# Nanobody mutations against MabA

The target is the bacterial 3-oxoacyl-[acyl-carrier-protein] reductase MabA.

Target sequence: MSAGPRLDGRRVLVTGAGQGIGRGIALACAQAGAEVLVNDLRAERCEEVAGEIRSAGGTAASAPFDVTDYDAVTAALAAHAPPDVLVNNAGNAGAEGFATRARFAETEPADWEAFLRVNLYGVLHCTRAVLPAMVSNKWGRVLTVVSDAGRAGDPGGAVYGAAKAGAAGLTRSLALENGRYNITANNISLGTMRTPLTEPLWAEQADSPQAKAILQNYAIRRPGVPDDVTNLVLLLASDQGSWITGQTICVNGGFSFAL

Starting nanobody, numbered sequentially along the chain: QVQLQESGGGLVQAGGSLKLSCTASGLTDNTIDLGWFRQIARKKREFVASILVESGITNYLDSVKGRFIISRDDAKNTLYLQMNSLKPEDTAVYYCAALVPLSEFNPSDYITYWGQGTQVTVSS

In silico complex, binder last:
Amino acid sequence: MSAGPRLDGRRVLVTGAGQGIGRGIALACAQAGAEVLVNDLRAERCEEVAGEIRSAGGTAASAPFDVTDYDAVTAALAAHAPPDVLVNNAGNAGAEGFATRARFAETEPADWEAFLRVNLYGVLHCTRAVLPAMVSNKWGRVLTVVSDAGRAGDPGGAVYGAAKAGAAGLTRSLALENGRYNITANNISLGTMRTPLTEPLWAEQADSPQAKAILQNYAIRRPGVPDDVTNLVLLLASDQGSWITGQTICVNGGFSFAL
Amino acid sequence: QVQLQESGGGLVQAGGSLKLSCTASGLTDNTIDLGWFRQIARKKREFVASILVESGITNYLDSVKGRFIISRDDAKNTLYLQMNSLKPEDTAVYYCAALVPLSEFNPSDYITYWGQGTQVTVSS
């Protein structure tokens, strides 16, 4: 292995790949030799990332769809050859704004749906849509990006944490059901990330008391970057990941410990 | 960098109306929410209204529902608060705010940008 795990001949779907960590995963998979199906809710983001991959000599296609709409998921995927690897990355950690960052006791059921739909049902939809072909082909990889909010708890983020913990729980059952088909299923649990999407803010706030207070919770006192995550994604997605299944692996700078 | 500037405050009689404006520059693509807060002297700043950037869903403090209307003009990067049927208890410094996450994966990792504030005084 001259540059780490390879994905030559593999087709990878990355959800929420138009920005942030999802973009980083899509780029890394393409650099490892995969054909990448770039998903995002916004078609322009998909095409920008797919174009970036092609300009670097890689293979990619744009796949805009809303993960919360199962019919849209299945229709979009029918237009492409089935993925060998699914990376469930689409999510909305703070999409609910000022009004929904209240303590759980101050929330209403309607406030919960935005978190549940993307972070839990989006994972269910995409996984259900790709899994039959993996079973038929006797090979597959399901990777789900989850959050330490679901593992360690996060005040103000209770429903987001519940959704991510539920997604993590799905992974364990999938591993047990599908190991006989050479399919592995794993979670990657993330801490705070400095991505191109958040880079201007981190650069601007590098010395702020708020940035320092966030980082105090990390043994490695910096935000994570895409490279901190993508090498694990490549390992788990490759043939070299064939004995790792049903696991939650934390890439979190020591924010919390999986026991 | 994000900069927010309020205008439109002033003195108004009870039952009257004012429209606050907030011009924004430097908003990032990951801005989640825009809103208005107010601070009555010697009290904590309190939420008044917000509008989610992507969906346009609005939220209001119960005591202002039906009287206050938040809106925005994306072409002008301007947030508005139309305040109707004003009461003396609405007297406060009103702040424009933008909510920006520092992380895609941890809801507590955010920063709020604030404007300088504009005084609204409602006389009886």

All structures and outcomes here are computed predictions, and none comes from an experiment.

## 1. L to V at position 34

The binder's L34, in CDR1, only grazes the target's F98. What does shortening it to valine do?

The variant performs about as well in silico as the parent sequence, the best design so far, and is set aside. V34 also just brushes target F98, so the position probably contributes little either way.

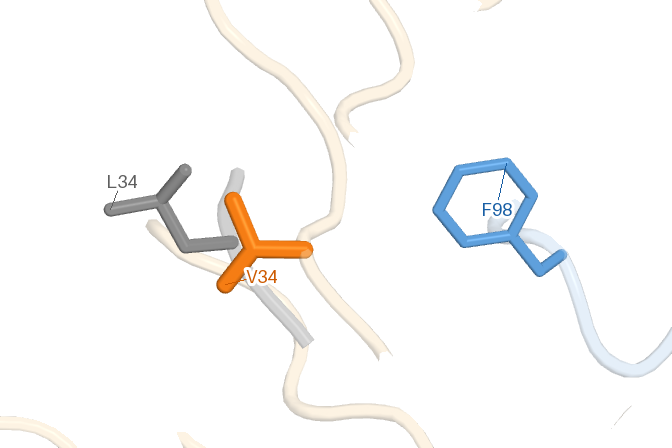
L to V at position 34 beside target F98, with the old side chain gray, the new one orange and the target blue. Here and below, any dashes link polar atoms that lie close in one sampled model; some don't hold up in repeat predictions, and the text doesn't count them.

## 2. I to T at position 32

In CDR1, I32 rests against the target's G94 and A95. How does threonine fare there?

It underperforms in silico and is dropped. The complex cannot be modelled with confidence, but a smaller, more polar side chain may cover this stretch of target loop less well.

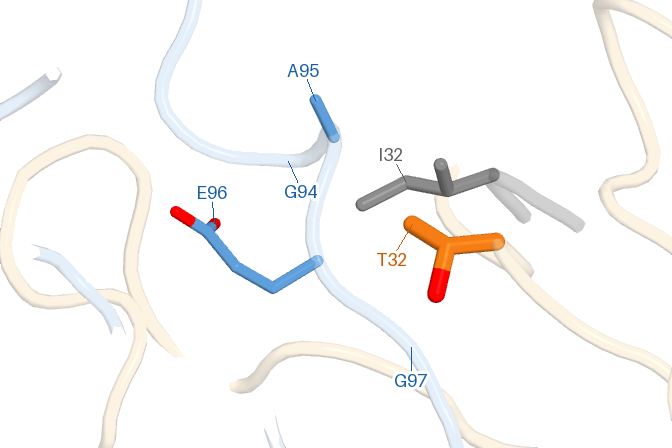
I to T at position 32, with target G94, A95, E96 and G97.

## 3. D to G at position 109

D109 in CDR3 hydrogen-bonds to target T192 and touches target I214. What follows from removing its side chain?

The mutation is expected to reduce affinity, so D109 stays. No reliable binding geometry emerges. Glycine cannot make a side-chain hydrogen bond and may also loosen the loop.

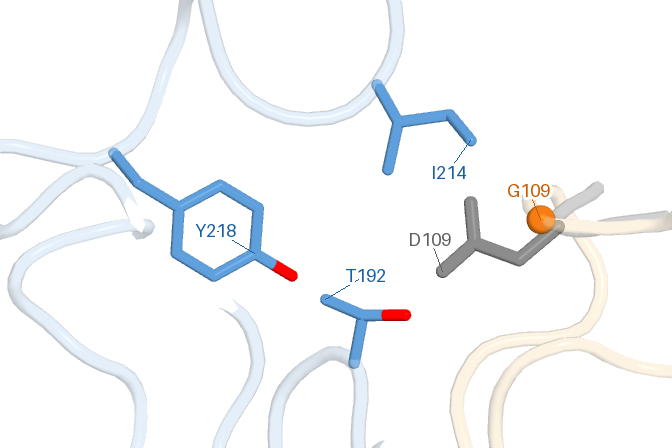
D to G at position 109, with target T192, I214 and Y218.

## 4. D to P at position 33

CDR1's D33 lies against target G97 and F98 and hydrogen-bonds to the latter's backbone. What happens with proline?

Predicted affinity hardly moves, and the parent sequence stands. P33 touches only target G97, and the binder's N30 and I32 lose their contacts. Meanwhile, binder N106 bonds to target S147 and meets target G191, and binder Y113 bonds to target Q205. These gains may offset the losses.

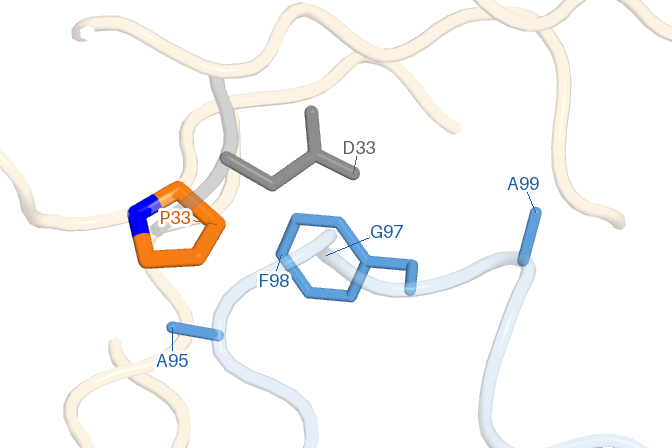
D to P at position 33, with target A95, G97, F98 and A99.

## 5. D to Y at position 33

What if the same aspartate, beside target G97 and F98, becomes tyrosine?

This variant underperforms in silico and is discarded, with its placement on the target uncertain. Since proline gives up the hydrogen bond at no net cost, tyrosine's bulk is the likelier problem.

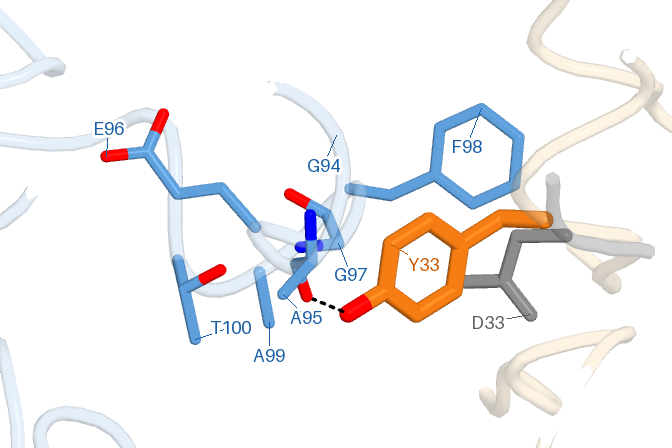
D to Y at position 33, with the target stretch from G94 to T100.

## 6. E to K at position 54

E54 in CDR2 forms a salt bridge with target R42. How does reversing its charge play out?

The variant roughly ties with the parent sequence in silico and is not adopted. K54 finds no stable partner. Binder N106 gains hydrogen bonds to target S147 and Y218, while binder N30 and I32 part from target L197 and G94, respectively. The salt bridge appears dispensable.

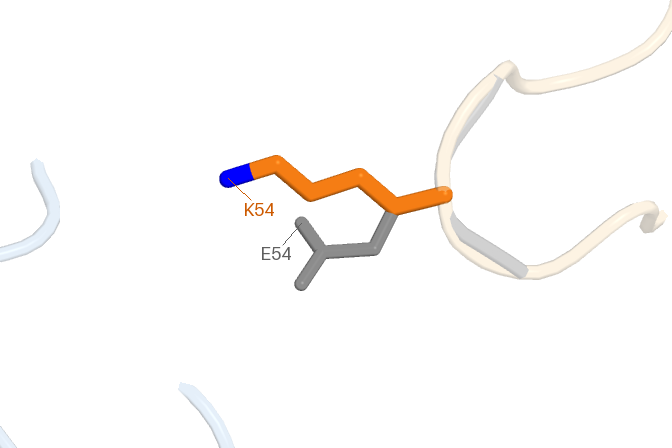
E to K at position 54, with the old binder laid onto the new pose and no target residue close enough to draw.

## 7. S to E at position 103

The small S103 of CDR3 sits against target T192. What does glutamate do in its place?

Glutamate is expected to reduce affinity, and serine is retained. There is no trustworthy model of the new contacts, but a longer, charged side chain may be hard to accommodate here.

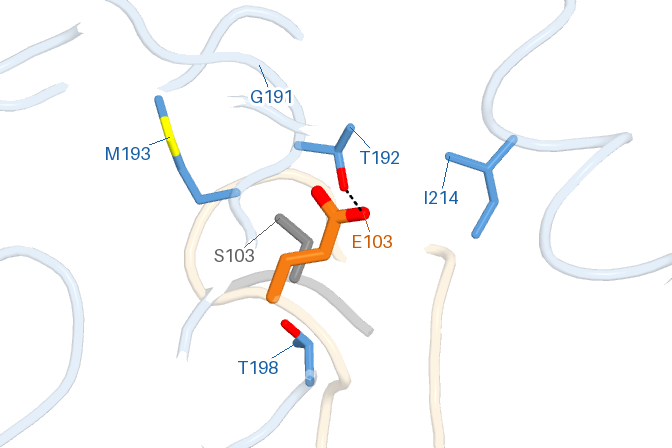
S to E at position 103, with target G191, T192, M193, T198 and I214.

## 8. S to K at position 50

S50 in CDR2 is among the binder residues surrounding target F98. How does lysine compare?

Lysine underperforms in silico and is left behind. The binder cannot be placed reliably. Plausibly, a long, charged chain crowds the space that holds the target's aromatic ring.

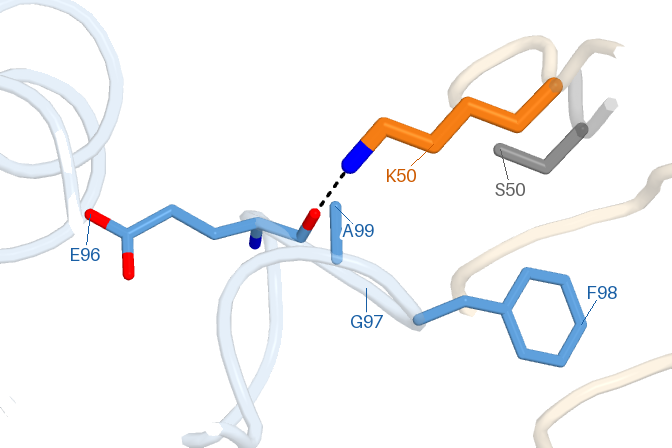
S to K at position 50, with target E96, G97, F98 and A99.

## 9. E to L at position 104

CDR3's E104 touches target G20 and hydrogen-bonds to the backbone of target I21. What is the effect of leucine?

The mutation is expected to reduce affinity and is not kept. With the bound arrangement unresolved, one possible reason is that leucine puts a nonpolar group beside backbone that prefers a polar partner or water.

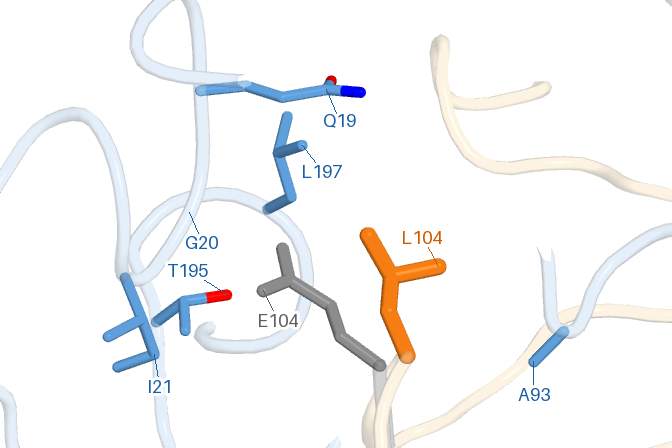
E to L at position 104, with target residues including Q19, G20 and I21.

## 10. S to T at position 50

Suppose the binder's S50, in contact with target F98, becomes threonine. What changes?

Computed performance stays about level, so serine remains. T50 still meets target F98, though the binder's framework residue F47 no longer does. The site seems to have room for an extra methyl group, if not for lysine.

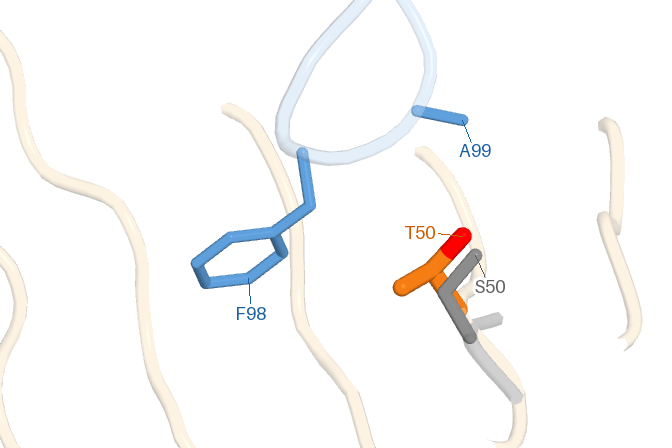
S to T at position 50, with target F98 and A99.

## 11. F to G at position 105

F105 in CDR3 nestles among target I21, V145, L190 and M193, and its backbone hydrogen-bonds to target S147 and Y160. How does glycine perform?

It underperforms the parent sequence in silico, and F105 is retained. No dependable pose is found. Removing the ring probably empties a hydrophobic pocket, and the added flexibility may unsettle the backbone bonds.

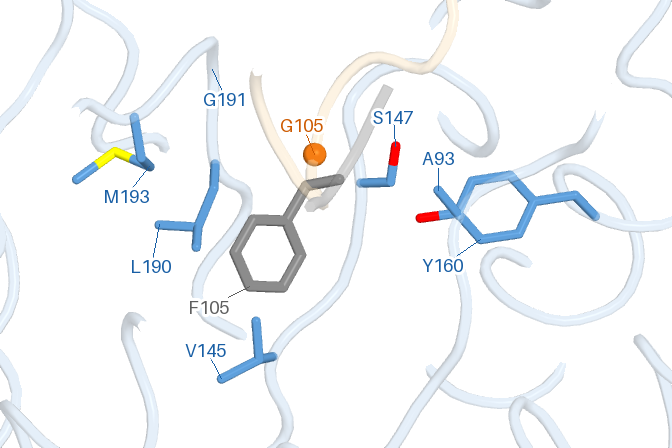
F to G at position 105, with target residues including V145, S147, Y160, L190 and M193.

## 12. E to D at position 54

The binder's E54 pairs with target R42. What comes of keeping the charge on a shorter side chain?

Little change in affinity is expected, and the parent sequence carries on. D54 makes no lasting contact with the target. As with lysine, losing the salt bridge seems to cost little, perhaps because water competes for these charges.

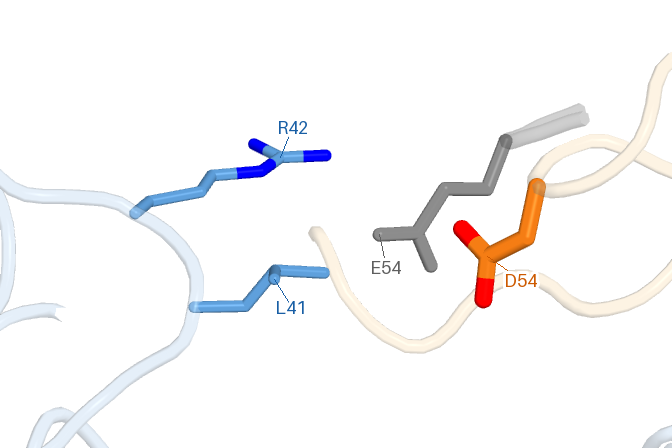
E to D at position 54, with target L41 and R42.

## 13. P to A at position 107

P107 in CDR3 contacts target A93, G157 and Y160, with a backbone hydrogen bond to target R101. Does alanine make a difference?

In silico it makes almost none, and proline stays. A107 trades those contacts for target G94, which binder I32 stops touching. The contacts do not explain why so much change is tolerated.

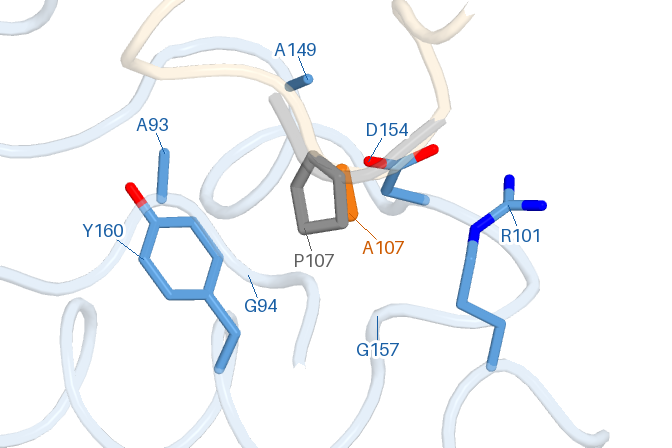
P to A at position 107, with target residues including A93, G94, R101, G157 and Y160.

## 14. T to I at position 112

T112 in CDR3 leans on target F98. How does isoleucine fare there?

The variant outperforms in silico and becomes the parent sequence. I112 still meets target F98, and binder N106 gains hydrogen bonds to target S147 and Y218. Those bonds also appear in variant 6 without a net benefit, so the likelier cause is a more hydrophobic neighbor for the target's ring.

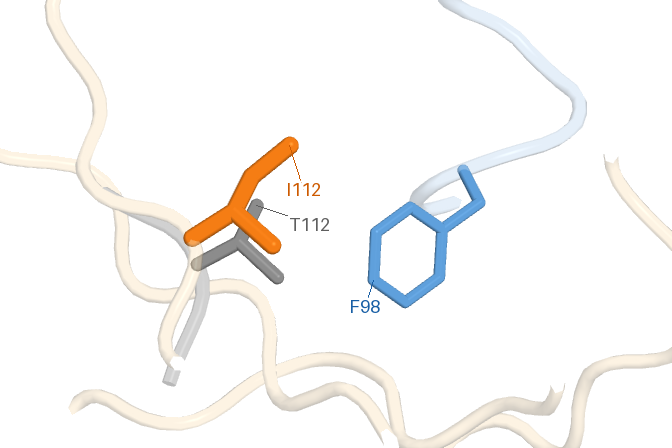
T to I at position 112, with target F98.

## 15. L to F at position 102

CDR3's L102 lies against target L201 and W202, and its backbone hydrogen-bonds to that tryptophan. What happens with phenylalanine?

This mutation is expected to enhance affinity and joins I112 in the parent sequence. F102 keeps those interactions and also reaches target Q205, Q210, A211 and I214, while binder I111 gains contact with target L201. The larger ring probably fills the space among these helical residues more completely.

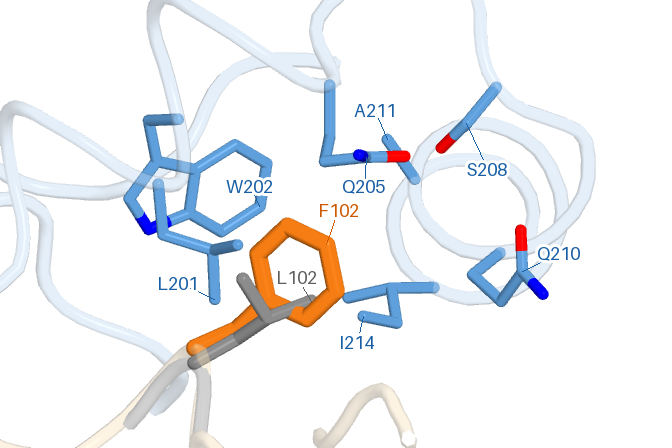
L to F at position 102, with target residues including L201, W202, Q205, Q210, A211 and I214.

## 16. N to K at position 106

In the current parent sequence, N106 of CDR3 hydrogen-bonds to target S147 and Y218. What does lysine do in its place?

Lysine outperforms asparagine in silico and is carried forward. K106 forms a salt bridge with target D154 and lies against target F255. Binder N59 loses contact with target A99, and binder E104 with target G20 and I21. A charged tip on a long hydrocarbon chain seems to suit the acidic and aromatic neighbors enough to outweigh these losses.

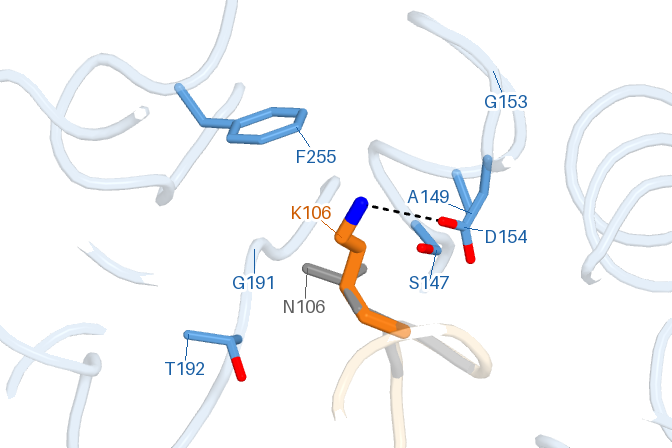
N to K at position 106, with target residues including S147, D154 and F255.

## What the predictions favor against MabA

The best design combines T to I at position 112, L to F at position 102 and N to K at position 106. It far outperforms the starting nanobody in silico, though its interface is modelled with only moderate confidence.

Its sequence: QVQLQESGGGLVQAGGSLKLSCTASGLTDNTIDLGWFRQIARKKREFVASILVESGITNYLDSVKGRFIISRDDAKNTLYLQMNSLKPEDTAVYYCAALVPFSEFKPSDYIIYWGQGTQVTVSS

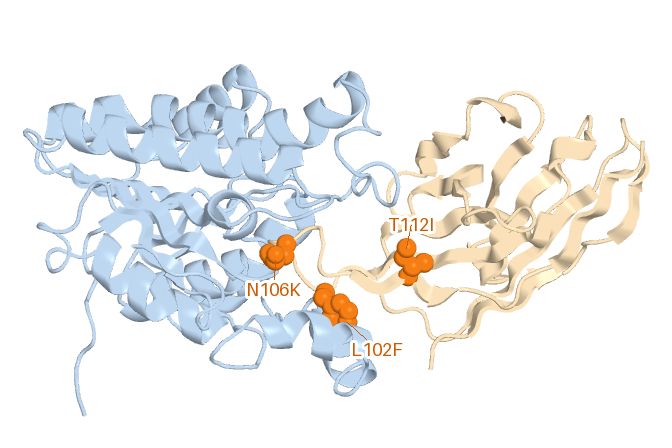
The whole final complex, with the target pale blue, the binder pale orange and the mutated side chains as orange spheres.

The predictions favor an interface carried mainly by CDR3. They prefer phenylalanine at 102 against the target's helices, phenylalanine at 105 in its hydrophobic pocket, lysine at 106 beside target D154 and F255, and nonpolar isoleucine at 112 against target F98. They also favor keeping the binder's hydrophobic I32, its hydrogen-bonding D109 and small side chains at 50 and 103. Glutamate is preferred to leucine at 104, although that comparison precedes the loss of its contacts.

Binder positions 34, 54 and 107 tolerate the mutations tried, as 33 does proline, without predicted gain. The changes to avoid, by these predictions, are a bulky aromatic at 33, a smaller polar residue at 32, long charged side chains at 50 or 103, and glycine at 105 or 109.